Mutations in a minibinder against a phospholipase/carboxylesterase/thioesterase domain

The target is a phospholipase/carboxylesterase/thioesterase domain-containing protein from Gammaproteobacteria.

Target sequence: MKTKLNAIEINADNPQASIIWLHGLGASGDDFVSIVPLLSLANKDQIRFIFPHAPKRPITLNYGYVMPGWFDIYSLDFNGPQDTAGILEAYQNVSELITKEINLGIPSHNIIVAGFSQGGALALYTALHYPQKLAGVIGLSTFLPLSQDLAKKMSAANRKLPVFLGHGSKDGLVSIQLGEITNQLLTDYGYPVDWHAYPIEHTVGQAEIKDISAWLQKRLSFNLVK

Starting binder sequence: SELLQRIFRLVFKALFSIKPKAREALDELDRIADRLEGEAREILREIVRKVRRIRFGGDTSPEEARRLFEEFLEAKRRLIEVFER

Structure prediction before any mutation:
Amino acid sequence: MKTKLNAIEINADNPQASIIWLHGLGASGDDFVSIVPLLSLANKDQIRFIFPHAPKRPITLNYGYVMPGWFDIYSLDFNGPQDTAGILEAYQNVSELITKEINLGIPSHNIIVAGFSQGGALALYTALHYPQKLAGVIGLSTFLPLSQDLAKKMSAANRKLPVFLGHGSKDGLVSIQLGEITNQLLTDYGYPVDWHAYPIEHTVGQAEIKDISAWLQKRLSFNLVK
Amino acid sequence: SELLQRIFRLVFKALFSIKPKAREALDELDRIADRLEGEAREILREIVRKVRRIRFGGDTSPEEARRLFEEFLEAKRRLIEVFER
């Protein structure tokens, strides 16, 4: 199956699970490749890791200059207008990657979508709307975009999707209040959310990676037959 | 210009990436600044200092980081004007 997004793939010989990891604005798919050796997972050699590259696009907040971006950013006021069309297009593109993993034989309920910053927003949106049951979603230093439409558009298949939310309390670029609002919203809808705040800026820290590892270990159900 | 496009991509990478990748982008921006002269060099160094304070200033509050971000946007506007002369 050919997909629109190019990706760095870390393959496994007999994969039982897949993690799709979405980078932040201006970065590329290689940004999070180094997280793989830092994850403490018992069966890591049975997991495919997919790090797609965001397409290059003009970014309004950056005076229209072209860079890798999942969707456009107008300002750091994320309560204001959002690039709805860009978010929906990006959702479709990431959904193709999920479907590709399913077509390769990975059970949908063993697929995680993860992301940081803008990539975290896309990860949350994608997983909550994807029409087949997923293992969970990881949103790092981020928020749920287009949240006003969640009740109308959320996927029945992922109605109880496990959610990991990690956020720096010192984040001056994506305010922790945006993460807290996302946590409250998803909790109010009955999603199982693991919310963690850390005394860090707009980044991913060591304590956070440790918590992600523990959460992933609980979410990915393989080796039970063995 | 291609150089200005590269600078502005690196600056946003430095702002919105995880710390190791941001550090790499800032180091490249320092190398670019060393090859510039005059007002362009001074503005780019100002931009890099502001981004470093936002990302690596241990004492920088979220409120101060937001103020630095606004100042950084203005500095980028000034850099565009210099390159367009």

All the structures and binding effects that follow are computed predictions, and none has been measured.

1. With the starting binder as the parent sequence, the first trial mutates Phe8 to Asp and Ala65 to Leu. Predicted binding is far weaker. In the binder's first helix, Phe8 rests against target Asn62 and Tyr65. Asp8 hydrogen-bonds to Asn62 but loses the tyrosine, as do binder Leu4 and Gln5, while Leu65 in the fourth helix adds contact with target Leu173. A short, charged side chain is probably a poor cover for the tyrosine ring, although neither mutation is tested alone. Both are dropped.

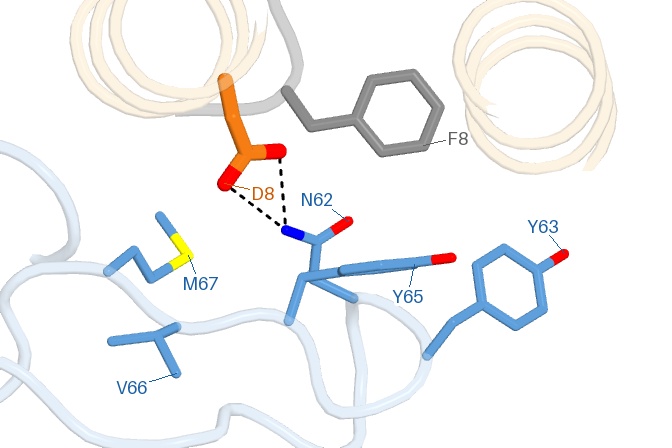
Binder Phe8 to Asp, with the old side chain in gray, the new one in orange, and target Asn62, Tyr63, Tyr65, Val66 and Met67 in blue. Here and below, any dashes link polar atoms that lie close in one sampled model; a bond that most other predictions lack is treated as absent in the text.

2. Next come Arg55 to Tyr and Leu73 to Trp, a pair predicted to be very harmful. In the parent sequence, Arg55 on the third helix hydrogen-bonds to the backbone of target His202, and Leu73 on the fourth meets target Leu61 and Tyr63. The mutant cannot be placed reliably on the target, so we have no new contacts to examine. One or both rings may simply be too bulky. The parent sequence stays.

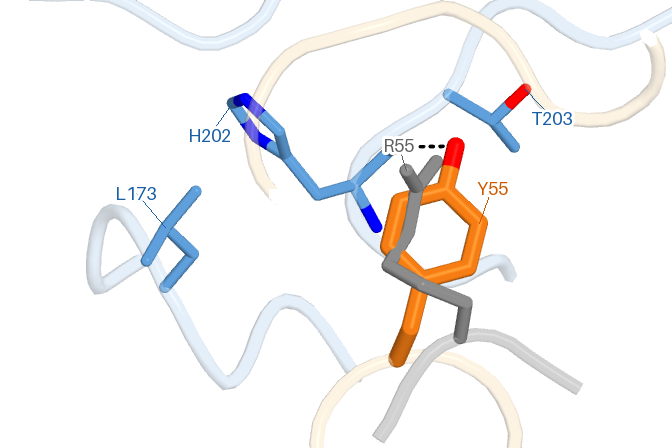
Binder Arg55 to Tyr, with target Leu173, His202 and Thr203.

3. Mutating Ile18 to Asn and Arg66 to Tyr is predicted to diminish binding sharply. Ile18, in the loop after the binder's first helix, touches target Phe32, Phe116 and Val204. Asn18 keeps Phe32 and forms hydrogen bonds with target Asp31 and Thr203, while binder Lys19 loses its backbone bond to Thr203. On the fourth helix, Tyr66 leans on target Leu76, which the arginine only grazes. Either mutation could be responsible, and neither is kept.

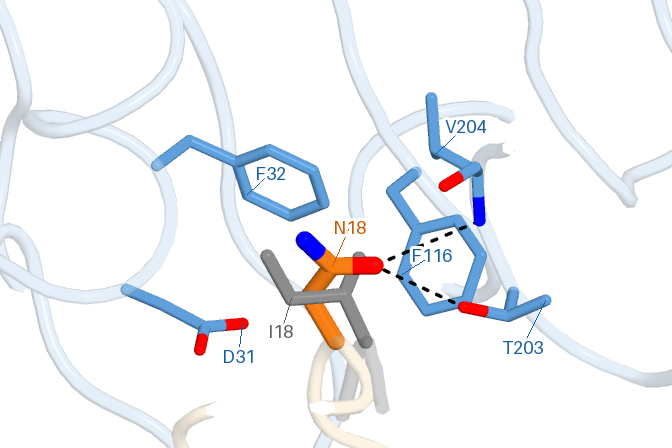
Binder Ile18 to Asn, among target Asp31, Phe32, Phe116, Thr203 and Val204.

4. Now take Arg66 to Ile by itself. Predicted binding is much weaker. The arginine only brushes target Leu76 and Gly172, and the isoleucine makes no lasting contact. Farther away, binder Gln5, Phe8 and Lys13 lose interactions. The local contacts do not explain so large an effect, though a beta-branched residue might disturb the fourth helix and shift how the binder sits. Arg66 remains.

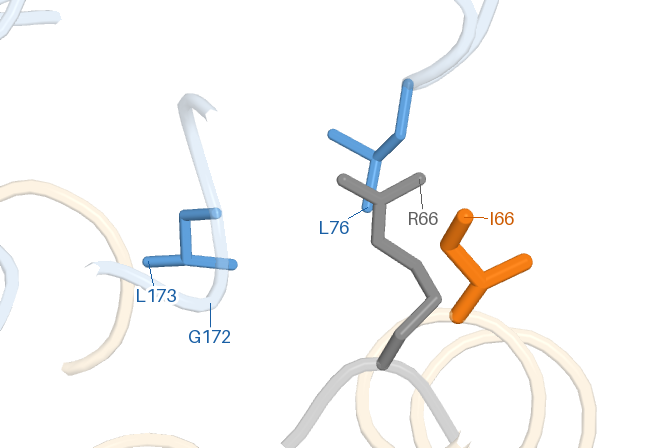
Binder Arg66 to Ile, near target Leu76, Gly172 and Leu173.

5. The mutation Arg9 to His is predicted to boost binding. Arg9, on the first helix, lies against target Met67 and Pro68, but its positive charge is close to that of target Lys56. Histidine preserves the packing and also reaches target Gly26, hydrogen-bonding to its backbone. The gain plausibly comes from a mostly neutral side chain that eases repulsion while adding a polar contact. His9 becomes part of the parent sequence.

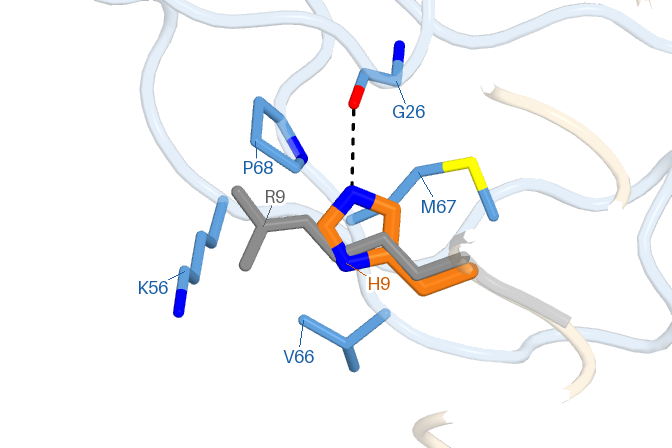
Binder Arg9 to His, with target Gly26, Lys56, Val66, Met67 and Pro68.

6. This trial combines Gln5 to Asn with Ile18 to Gly, and the pair is predicted to be harmless. Like glutamine, Asn5 on the first helix touches target Tyr65 and Val66 and hydrogen-bonds to the Val66 backbone. Gly18 gives up the hydrophobic contacts with target Phe32, Phe116 and Val204, but its backbone bonds to target Asp31, which may compensate. With no net gain, the parent sequence is retained.

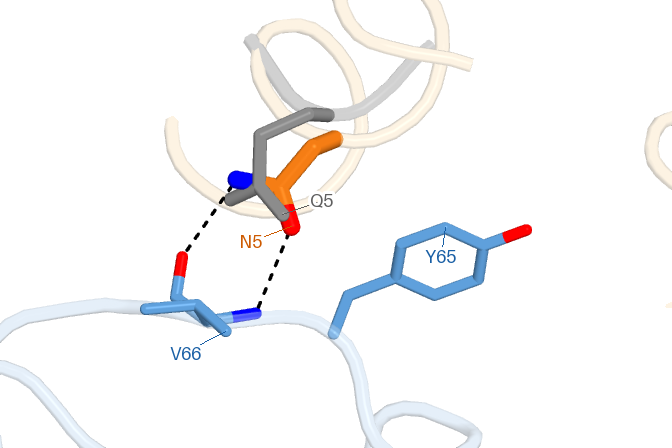
Binder Gln5 to Asn, beside target Tyr65 and Val66.

7. With Ile18 to Gly and Arg66 to Lys, predicted binding is about the same. Gly18 again exchanges hydrophobic packing for a backbone bond to target Asp31. Lys66 stays at the edge of the interface, skimming target Gly172 and Ser175. Set beside the isoleucine of trial 4, this suggests that a long, flexible, positively charged side chain suits position 66. Neither mutation goes forward.

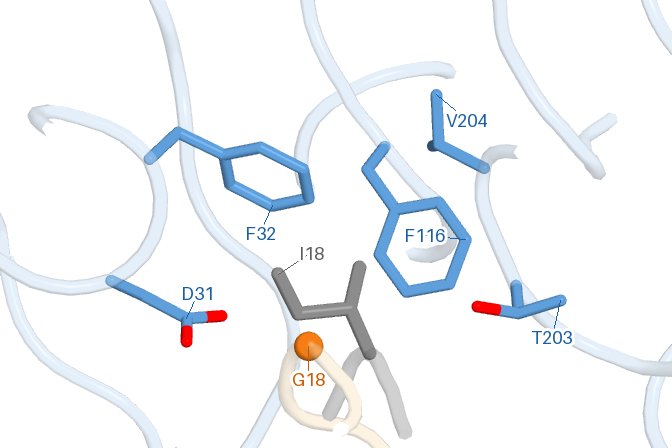
Binder Ile18 to Gly, with target Asp31, Phe32, Phe116, Thr203 and Val204.

8. Changing Phe12 to Tyr leaves predicted binding essentially unchanged. Either ring extends from the first helix to sit among target Leu25, Leu61, Asn62 and Met67, and the new hydroxyl bonds to the Leu61 backbone. Other contacts shift in both directions: binder Phe16 gains target His202, for example, while binder Phe8 loses its backbone bond to target Asn62. The gains and losses seem to cancel, and Phe12 stays.

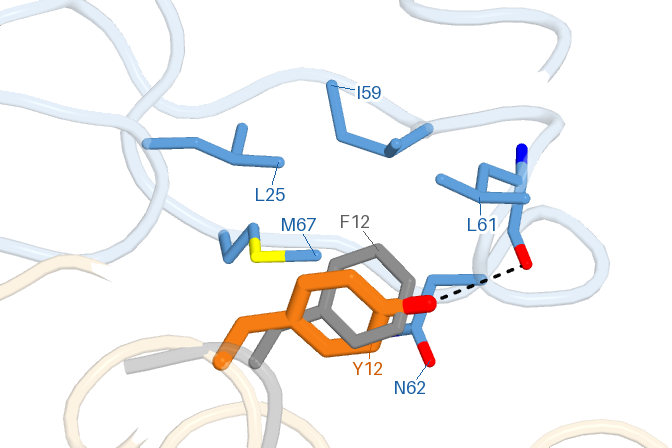
Binder Phe12 to Tyr, among target Leu25, Ile59, Leu61, Asn62 and Met67.

9. On the second helix, Lys19 to Thr is predicted to be harmless. The lysine forms a salt bridge with target Glu201 and a backbone hydrogen bond to target Thr203. Threonine keeps the backbone bond and makes hydrogen bonds of its own to both residues. A neutral polar group can apparently stand in for the charge here, but it brings no advantage and is not adopted.

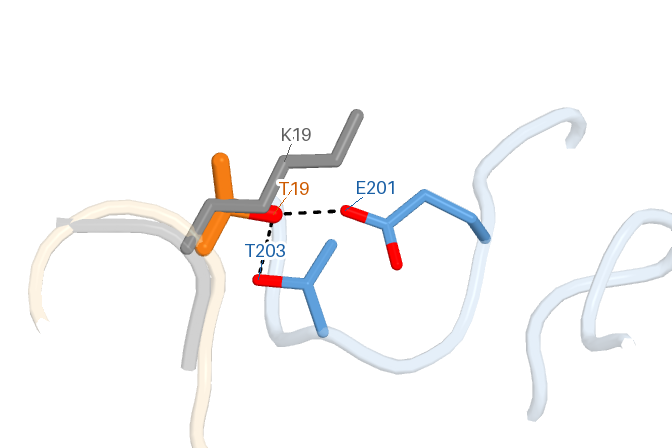
Binder Lys19 to Thr, beside target Glu201 and Thr203.

10. When we mutate Gln5 to Met and Arg66 to Lys, predicted binding is weaker. Met5 still touches target Tyr65 but loses both the packing and the hydrogen bond with target Val66, and binder Phe8 parts from target Asn62. Lys66 only grazes target Gly172. Since that lysine is tolerated in trial 7, the missing amide at position 5 is the likelier cause. The pair is set aside.

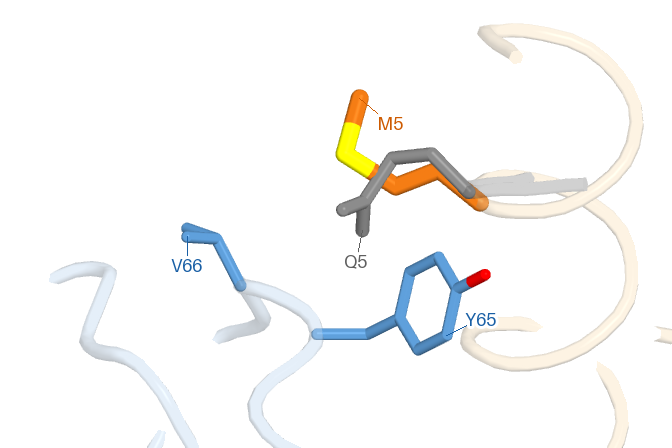
Binder Gln5 to Met, with target Tyr65 and Val66.

11. Leu15 to Ile, near the end of the first helix, makes no real difference to predicted binding. Both side chains rest against target Leu173, although neighboring binder Phe16 loses its contact with that leucine. A hydrophobic group of this size appears to serve with either branching pattern. The parent sequence keeps Leu15.

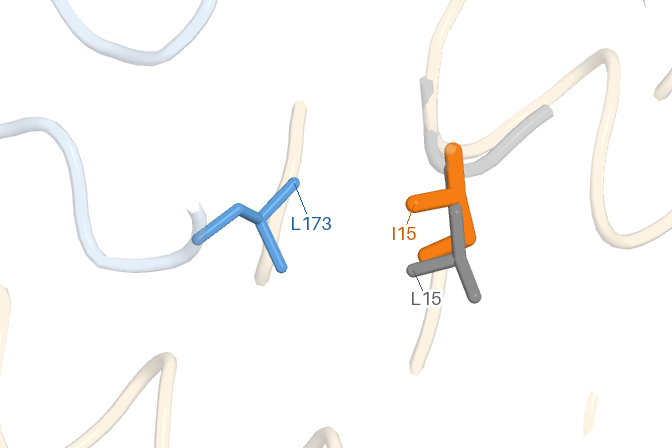
Binder Leu15 to Ile, next to target Leu173.

12. The loop mutation Ser17 to Thr is predicted to be neutral. Serine makes only glancing contact with target Ala27, Asp31, Phe116 and His202, whereas threonine hydrogen-bonds to Asp31. That bond may do little more than replace the bonds both groups would otherwise make with water. Ser17 is retained.

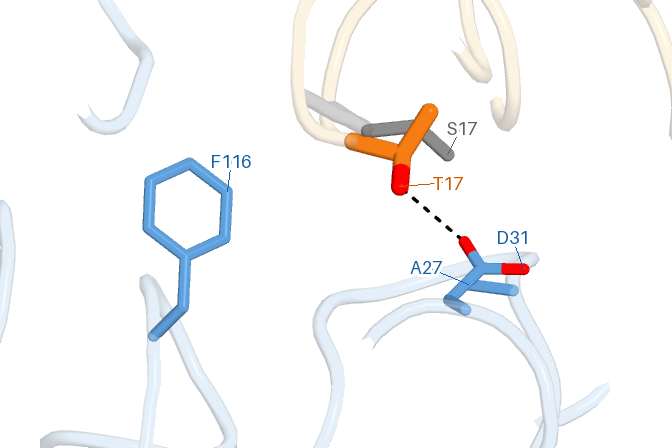
Binder Ser17 to Thr, near target Ala27, Asp31 and Phe116.

13. Together, Gln5 to Ala and Leu15 to Gly are predicted to diminish binding greatly. Ala5 keeps target Tyr65 but loses target Val66, and Gly15 hardly reaches target Leu173. Binder Phe8, Lys13 and Phe16 also lose interactions. Trimming side chains at both ends of the first helix probably loosens its fit, and glycine may destabilize the helix itself. We cannot apportion the loss, and both mutations are discarded.

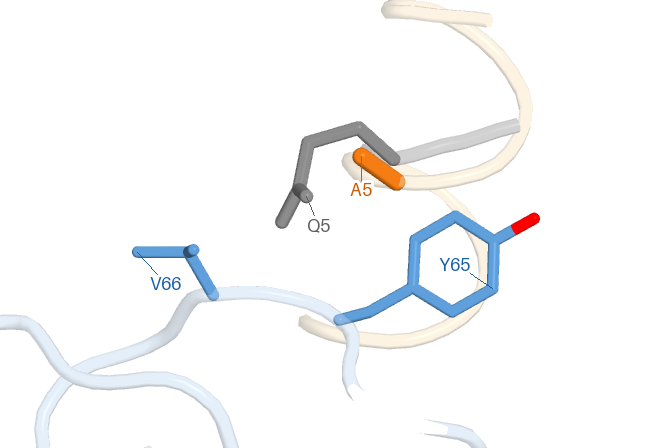
Binder Gln5 to Ala, beside target Tyr65 and Val66.

14. Together, Phe8 to Met and Arg55 to Lys are predicted to be helpful. Met8 keeps the contact with target Tyr65 and the backbone bond to target Asn62, though it no longer packs against that asparagine. Lys55 bonds to the backbone of target His202 just as arginine does. Flexible methionine may fit the tyrosine more comfortably, but the contacts do not explain the gain, and neither mutation can take sole credit. Both enter the parent sequence, joining His9.

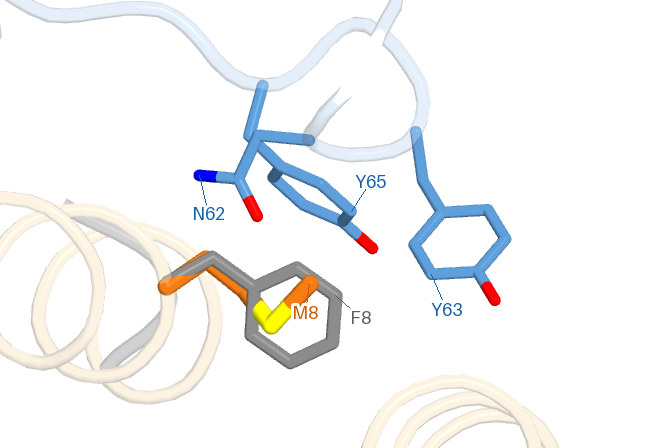
Binder Phe8 to Met, with target Asn62, Tyr63 and Tyr65.

15. Here the mutations are Ser17 to Leu and Lys55 to Arg, and predicted binding is far weaker. Leu17 presses against target Ala27, which serine only brushes, and Arg55 keeps the bond to the backbone of target His202. Meanwhile binder Gln5, Lys13 and Phe16 lose packing against target Val66, Gly26 and Leu25, respectively. The larger loop residue may displace the first helix, though the return to arginine could also contribute. The parent sequence stands.

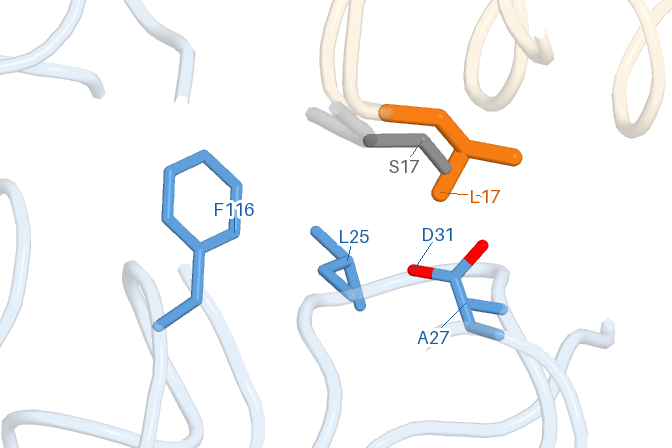
Binder Ser17 to Leu, among target Leu25, Ala27, Asp31 and Phe116.

16. On its own, Ile18 to Gly is predicted to be harmless. The contacts with target Phe32, Phe116 and Val204 disappear, as does the backbone bond from binder Lys19 to target Thr203. In return, the Gly18 backbone bonds to target Asp31, and binder Phe16 reaches target His202. The loop seems to have comparably favorable ways of meeting the target. Ile18 stays in the parent sequence.

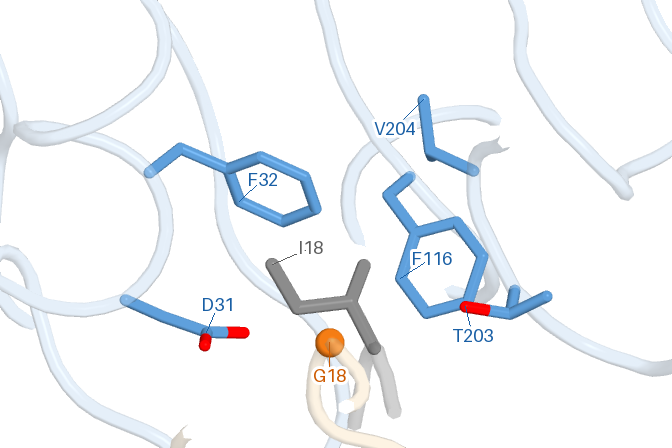
Binder Ile18 to Gly, near target Asp31, Phe32, Phe116, Thr203 and Val204.

The best design in the series carries Phe8 to Met, Arg9 to His and Arg55 to Lys. Its predicted binding is far stronger than that of the starting binder, and its interface is modelled with confidence.

Final binder sequence: SELLQRIMHLVFKALFSIKPKAREALDELDRIADRLEGEAREILREIVRKVRRIKFGGDTSPEEARRLFEEFLEAKRRLIEVFER

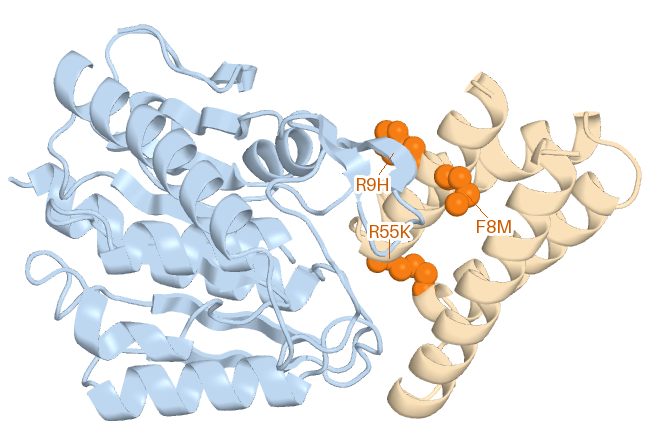
The whole final complex, with the target in pale blue, the binder in pale orange, and the side chains that differ from the start as orange spheres.

So what does this target want from a binder? The predictions favor a closely fitted first helix. At binder position 5, they favor an amide that bonds to the backbone of target Val66, and at position 8, a hydrophobic side chain against target Tyr65. At position 9, near target Lys56 and Gly26, histidine is preferred to arginine. Phenylalanine or tyrosine serves at position 12, and leucine or isoleucine at position 15, against target Leu173.

Beyond that helix, the predictions favor a small hydroxyl-bearing residue at binder position 17 and accept isoleucine or glycine at 18. Lysine or threonine at 19 can partner target Glu201, lysine at 55 does well in company with Met8, and arginine or lysine suits 66. Binder Phe16 and Phe69 cover target leucines, and binder Lys21 pairs with target Asp30, but these positions are never varied.

The clearest thing to avoid is isoleucine at binder position 66, which is predicted to be very harmful by itself. Methionine or alanine at 5, aspartate at 8, glycine at 15, leucine at 17 and aromatic rings at 55, 66 or 73 also deserve caution, although each is seen only alongside a second mutation. Extra hydrogen bonds alone often leave predicted binding unchanged, while many of the largest predicted losses come with lost contacts along the first helix.